# Editing a minibinder against the XerD recombinase

The target is the Tyr recombinase domain of XerD from Xanthomonas axonopodis pv. citri: SLPKALTESQIEALLAAPDLDTPAGLRDRAMLELMYAAGLRVSELVNLPAVGVNLRQGVLRVTGKGSKDRLVPLGEESQHWLERYLREARPLLAANKPVAAVDGQVPLFIDVSRQPLSRQQFWALVKRYAAVAGIDPATVSPHGLRHSFATHLLNHGADLRALQMLLGHSSLSTTQIYTLVARQHLQKLHA

The starting minibinder has 67 residues: SRFREIIAAAYLLQLLQSGGNPDPEFFSDRLFRYTLRVFRERRSSPRGARRLRTMEPLYRRWRRRRR

In silico complex, binder last:
Amino acid sequence: SLPKALTESQIEALLAAPDLDTPAGLRDRAMLELMYAAGLRVSELVNLPAVGVNLRQGVLRVTGKGSKDRLVPLGEESQHWLERYLREARPLLAANKPVAAVDGQVPLFIDVSRQPLSRQQFWALVKRYAAVAGIDPATVSPHGLRHSFATHLLNHGADLRALQMLLGHSSLSTTQIYTLVARQHLQKLHA
Amino acid sequence: SRFREIIAAAYLLQLLQSGGNPDPEFFSDRLFRYTLRVFRERRSSPRGARRLRTMEPLYRRWRRRRR
């Protein structure tokens, strides 16, 4: 079944929760923007290599389950926060030292030890930010955030193909995508 | 809104991955025009302008092939 979507206002509050005056907060804002707006799994986000980002073309290369790559478009907001992270936060978190490769690839998002965050560490941050945003942390889940994104895309005119492209390697199944499209179609008929 | 921009960017990426010849079952003249409109609304930004410059030749080529 599909969980109840967070509202667009709740999502904006969640994304705005990190303290942008700190390097970690700026990193967290960029991570939240990417996870939400690209529909990434937490594992994909925390394992994202620096070379996977193409700011000139506005795309992100994501390696998913089974080592399959996909390209995901970067929205203007995601690109803005990622650019700020790279310019203003990442050098400070690295203490101006080189960031070593992990499994052959330099991580994009790092902590003060120049290591990527674990899935558990990042998810704990998301729950704390949910509390700051006035959202019950118990109601926030990775699946629920991806569901919220899909719901919001449908409300703004996405068709099945766009949903499959943007969410196809996320946690939502083809059946869940068709269910969302069918529900929106029925809502339009009863409106 | 960010969602219309993201949706248009996805359609552009699909066009680029298909070499300008997307599956007509899933990509129509309406979707091309939608995508162009979103990028025209954003043409004052460097990124919107670049996307529009990329998109317009792809649309013209796609239309010629459909005739």

The binder's first helix lies across a largely nonpolar target surface that includes V59, P73, F149, L153 and L166. Charged target residues, among them E33, E76, D159 and R161, border the site.

All structures and binding outcomes here are computed, not measured. Each candidate is built on and compared with the best design so far, and edits carry forward only where stated.

## F27Y

Binder loop residue F27 has no steady target contact. Which way does affinity move with F27Y? Nowhere; it is predicted to stay put. The tyrosine reaches target R161, apparently to little benefit.

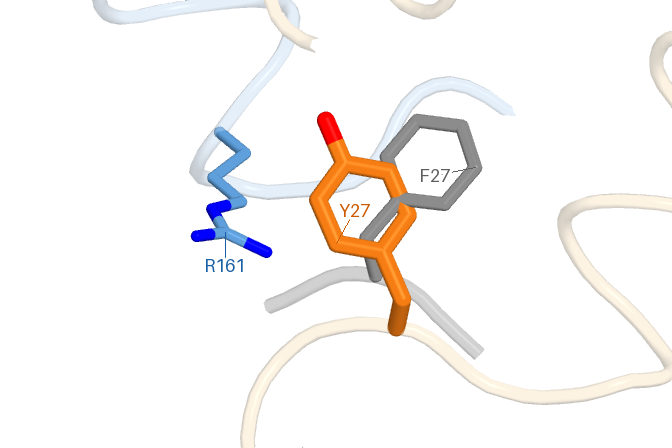
F27Y beside target R161, with the old side chain gray, the new one orange and target residues blue. Dashes in these pictures mark polar contacts in a single prediction; the text follows the consensus of the predictions, so the two can differ.

## F3Y

In helix 1, binder F3 nestles against target E8, Y36, F149, H152 and H156. Is the F3Y variant a stronger binder? Yes, it is predicted to be stronger, and the edit is kept. Tyrosine retains those contacts, adds target L153 and hydrogen-bonds to target Y36. Its hydroxyl probably helps anchor the ring.

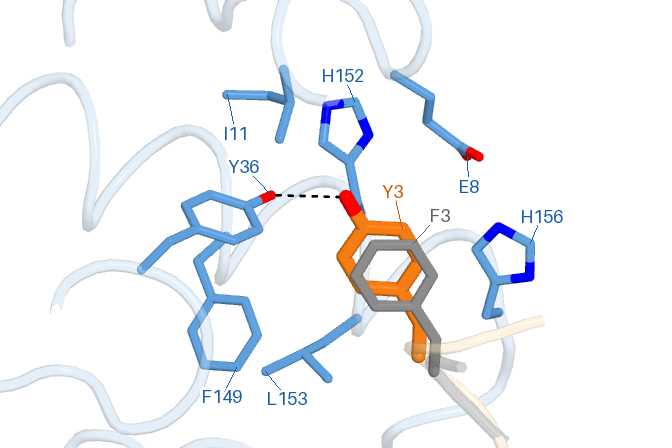
F3Y among target Y36, F149, H152, L153 and H156.

## R2N/R47N/R51S

Binder R2 in helix 1 forms salt bridges with target E12 and E33. In helix 3, R47 pairs with target E83, and R51 hydrogen-bonds to target L74's backbone. What happens to binding with R2N/R47N/R51S? It is predicted to fall sharply. No reliable pose emerges. Removing three arginines near acidic residues may cost attraction, but no single edit can be blamed.

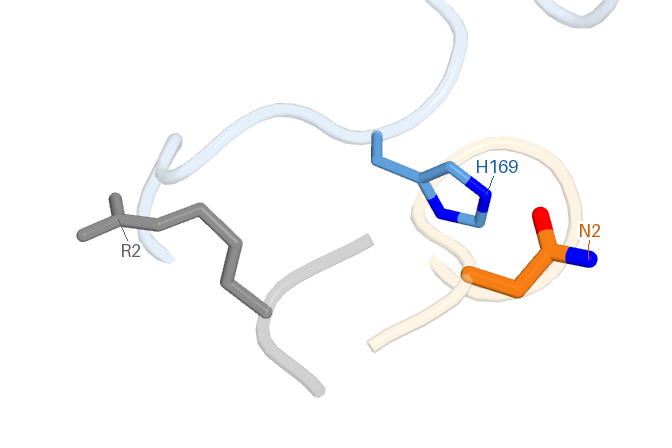
R2N near target H169, with the earlier binder laid onto the new pose.

## S1L/E5Y

The binder's terminal S1 hydrogen-bonds to target H156, while E5 in helix 1 lies against target G75 and E76. Where does affinity go with S1L/E5Y? Predicted affinity holds level. Leucine grazes target E76, and tyrosine keeps the glutamate's packing. Lost hydrogen bonds may offset relief from charge repulsion.

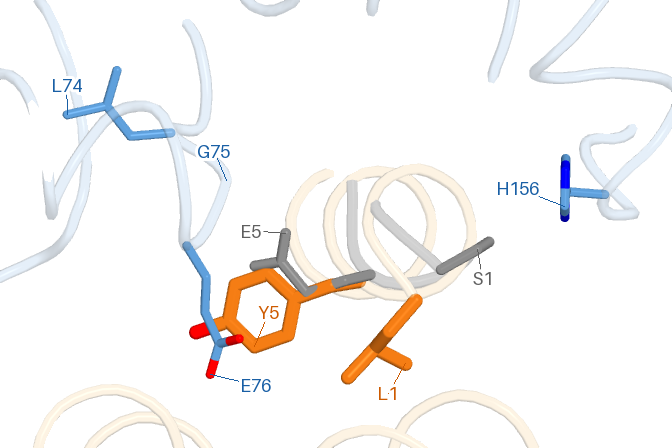
S1L/E5Y with target G75, E76 and H156.

## R4E

Binder R4 in helix 1 rests on target H156. Does R4E make a stronger binder? No, it is predicted to bind about as well. Glutamate only brushes the histidine, suggesting that this contact contributes little.

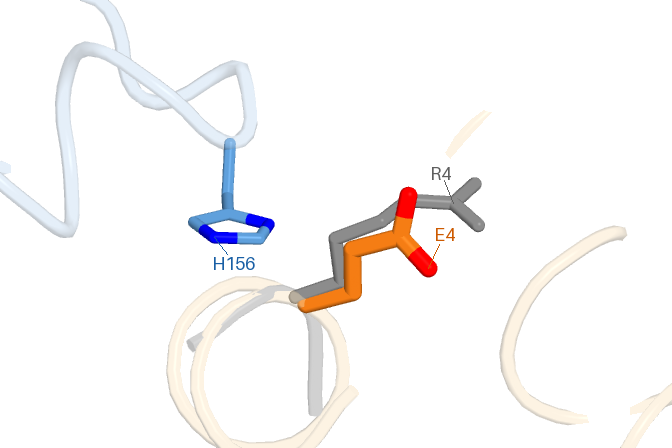
R4E beside target H156.

## R2L/Y3F/E56V

Binder R2 pairs with target E12 and E33, binder Y3 bonds to target Y36, and E56 in helix 3 has no steady target partner. What happens to binding with R2L/Y3F/E56V? Computed binding drops steeply. With no dependable pose, the loss of salt bridges and the hydroxyl is only a possible cause.

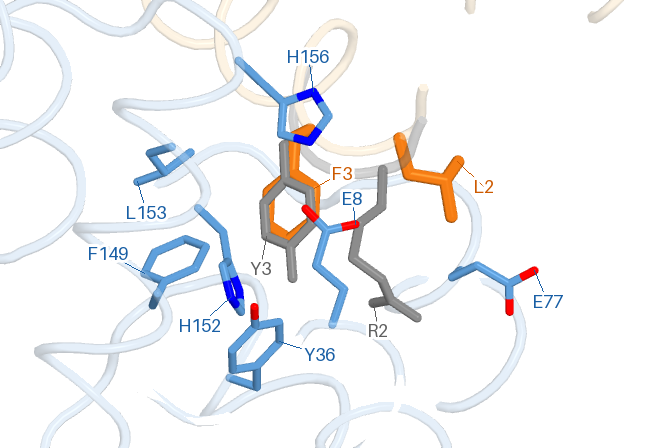
R2L/Y3F with target Y36, E77, F149 and H156.

## S1K/E5K/F26Q

Binder S1, E5 and loop residue F26 touch target H156, E76 and R161, respectively. Which way does affinity move with S1K/E5K/F26Q? Downward, in the prediction. The lysines form salt bridges with target E8, E76 and E77, but glutamine scarcely reaches R161. Binder Y3, L13 and Q14 also lose some packing, which may outweigh the new charge pairs.

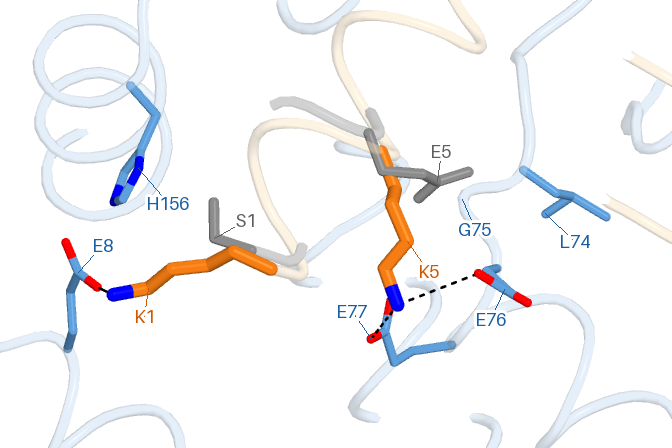
S1K/E5K with target E8, E76, E77 and H156.

## Y11F/F26I/L31E

Binder Y11 in helix 1 sits against target A162 and M165. Binder F26 leans on target R161, while L31 in helix 2 skims target D159 and R161. Is Y11F/F26I/L31E a stronger binder? Yes, modelled binding is stronger, and all three edits carry forward.

Binder E31 forms a salt bridge with target R161, despite the like charge of nearby D159. That arginine also hydrogen-bonds to binder Q14 and the I26 backbone, while F11 just grazes it. This polar network plausibly explains the gain, though the edits are not tested separately.

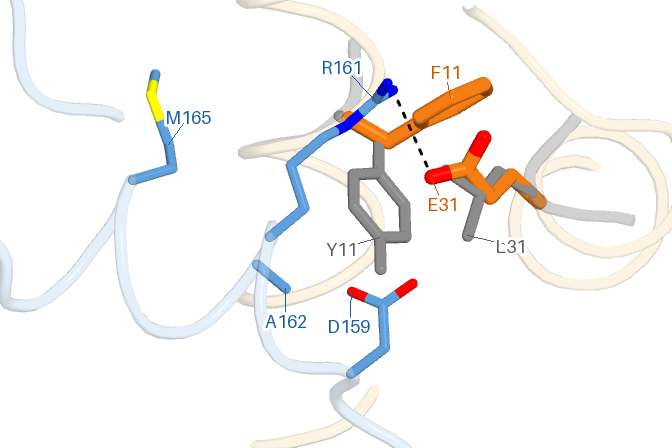
Y11F/L31E with target D159, R161, A162 and M165.

## I7Y

Binder I7 in helix 1 fits against target L153, H156 and A158. What happens to binding with I7Y? It is expected to fall sharply. No trustworthy pose results, perhaps because tyrosine is too bulky for this space.

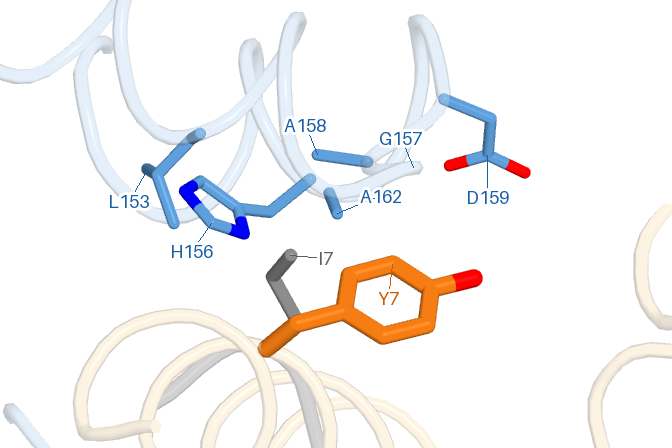
I7Y with target L153, H156 and A158.

## S18N

Binder S18 in helix 1 makes no lasting target contact. Which direction does affinity take with S18N? Slightly upward, by prediction, so the edit is kept. Asparagine has no steady partner either. Elsewhere, binder R30 pairs with target D159 and binder Y34 meets target G157, but no direct contact explains the gain.

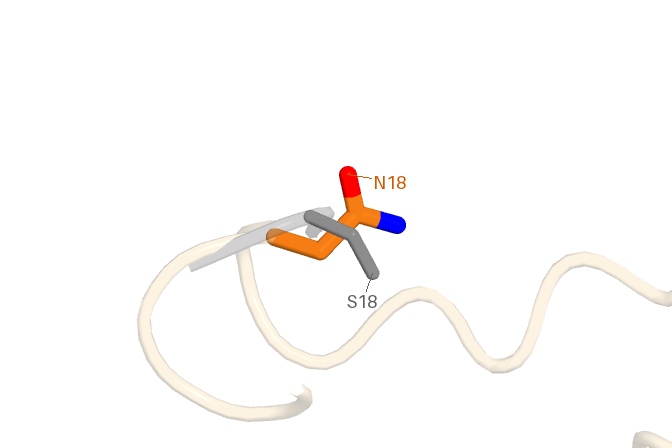
S18N, with no target residue close enough to draw.

## R2N/I26Y/R47L

Binder R2 pairs with target E12 and E33, while binder R47 and the I26 backbone hydrogen-bond to target Q79 and R161, respectively. Is R2N/I26Y/R47L stronger? No, its predicted binding is about the same.

Asparagine loses the salt bridges, but binder S1 picks up target E33. Tyrosine adds packing against target R161, and leucine meets target G58 and E76. These contacts may compensate for the losses.

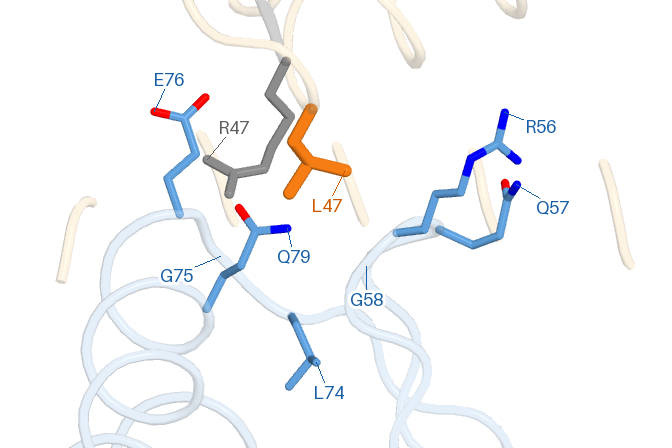
R47L with target G58, E76 and Q79.

## L13W

Binder L13 in helix 1 contacts target V59, L71, V72, P73 and M165. What happens to binding with L13W? It is expected to stay put. Tryptophan keeps all but V72, so this nonpolar patch seems to accept extra bulk without rewarding it.

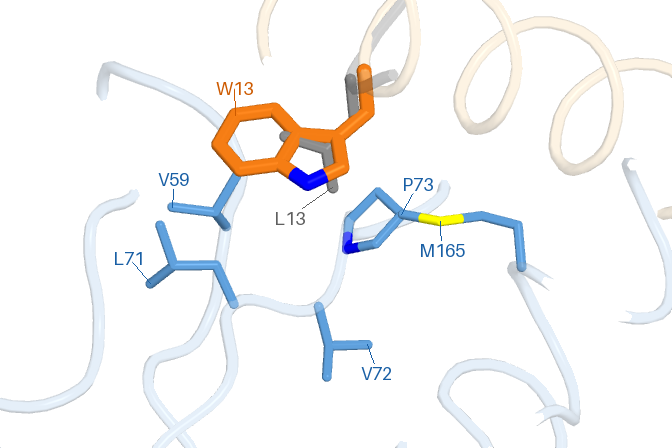
L13W among target V59, L71, V72, P73 and M165.

## Y3F/I26T/Y34R

Binder Y3 hydrogen-bonds to target Y36, the I26 backbone to target R161, and Y34 in helix 2 to target H156's backbone. Where does affinity move with Y3F/I26T/Y34R? Far downward, as computed. Threonine keeps the backbone bond and arginine bonds to target G157's backbone. Phenylalanine loses the Y36 bond and contact with target L153, a plausible but unisolated cause.

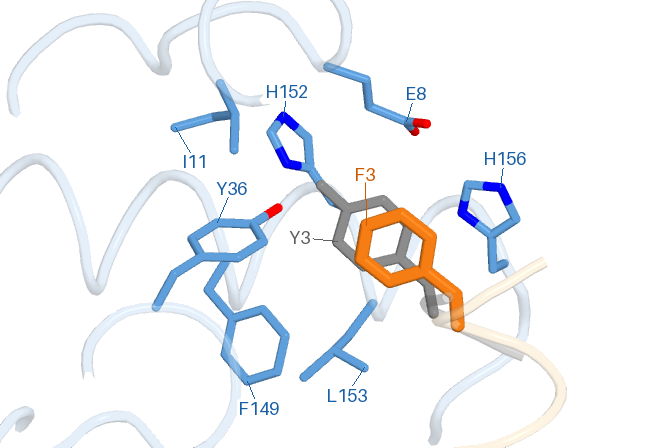
Y3F among target Y36, F149, H152 and L153.

## Q14D

Binder Q14 in helix 1 lies against target R161 and M165. Is the Q14D variant a stronger binder? No, it is predicted to bind similarly. Aspartate gains a salt bridge with R161 and still touches M165, but binder E5 loses packing, possibly cancelling the benefit.

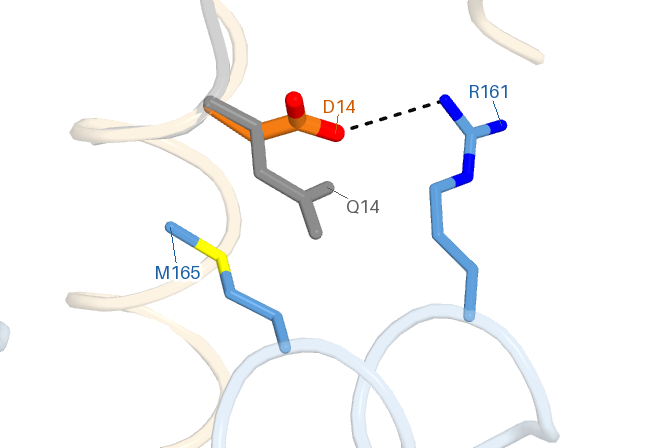
Q14D beside target R161 and M165.

## Y3F/I26F

Binder Y3 bonds to target Y36 through its hydroxyl, and binder I26 to target R161 through its backbone. What happens to binding with Y3F/I26F? Predicted binding falls a long way. The backbone bond survives, but the Y36 bond and target L153 contact vanish, and binder L13 and Q14 lose packing. Given the gain from F3Y alone, the missing hydroxyl is the leading suspect.

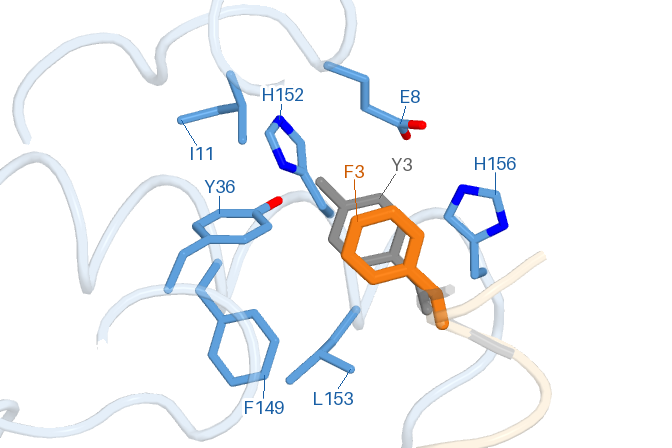
Y3F with target Y36, F149, L153 and H156.

## L13F

Binder L13 covers the target patch of V59, L71, V72, P73 and M165. Which way does affinity move with L13F? Downward, in the model. Phenylalanine loses target L71, which both leucine and tryptophan reach, so shape may matter more than size.

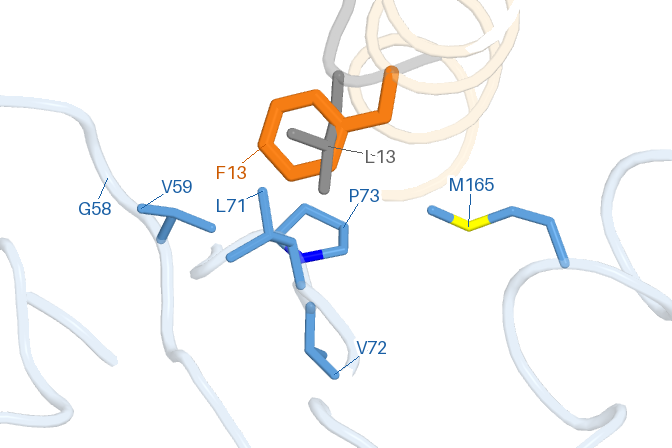
L13F among target V59, L71, V72, P73 and M165.

## E5R/A9L

In helix 1, binder E5 touches target G75 and E76, and binder A9 skims target P73. Does E5R/A9L bind more strongly? No, predicted binding is about equal. Arginine forms salt bridges with target E76 and E77, while leucine only brushes target P73 to G75. The new charge pairs may merely make up for the lost hydrogen bond to E76's backbone.

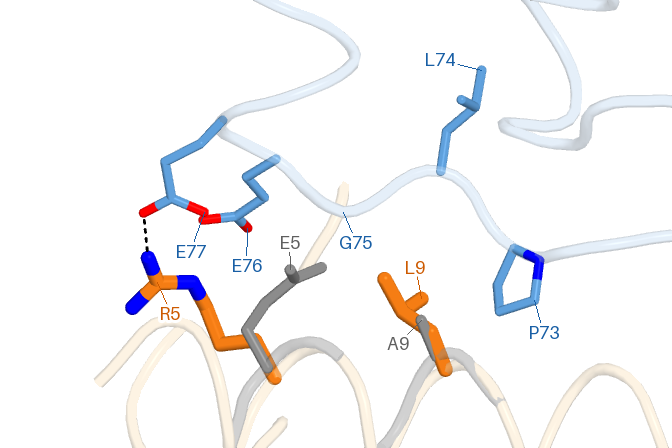
E5R/A9L with target P73, G75, E76 and E77.

## R2K/S45N

Binder R2 pairs with target E12 and E33 but lies near the target's positive R29. Binder loop residue S45 grazes target E76. What happens to binding with R2K/S45N? It is predicted to rise slightly, and both edits are kept.

Lysine keeps the E33 bridge and packing against target E77, gives up E12 and no longer approaches R29. Asparagine still only grazes E76. Reduced repulsion may help, though neither edit is tested alone.

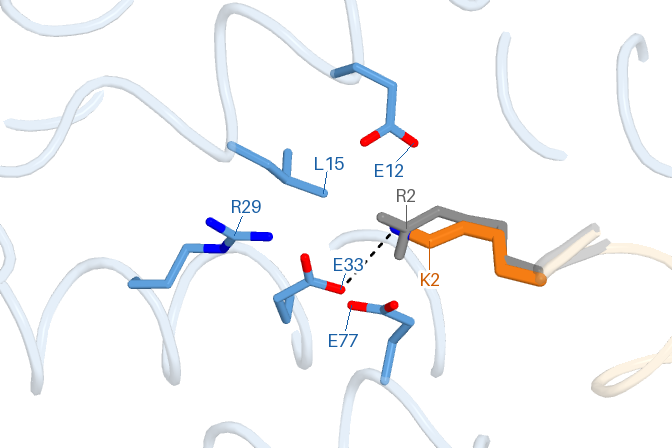
R2K with target E12, R29, E33 and E77.

## The resulting design

The overall best carries R2K/F3Y/Y11F/S18N/F26I/L31E/S45N and is predicted to bind far better than the start, with a confidently modelled interface.

Its sequence is: SKYREIIAAAFLLQLLQNGGNPDPEIFSDREFRYTLRVFRERRSNPRGARRLRTMEPLYRRWRRRRR

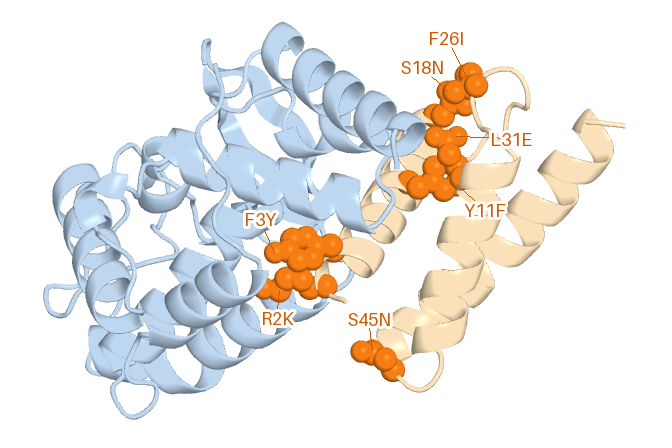
The final complex, with the target pale blue, the binder pale orange and side chains that differ from the start as orange spheres.

## What this target wants

The predictions favor a closely fitting first helix. Binder position 3 prefers tyrosine, which combines aromatic packing with a hydrogen bond to target Y36. Binder I6, I7, A10 and L13 supply the aliphatic face. Around it, the favored design meets target R161 with E31 and the backbone at position 26, and target E33 with lysine at position 2.

The predictions argue against phenylalanine at binder positions 3 and 13, tyrosine at 7, and removing the positive charges at 2, 47 and 51 together. Candidates with extra salt bridges from positions 5 or 14 bring no predicted gain, so preserving the fit of the first helix appears to matter more than adding charge pairs.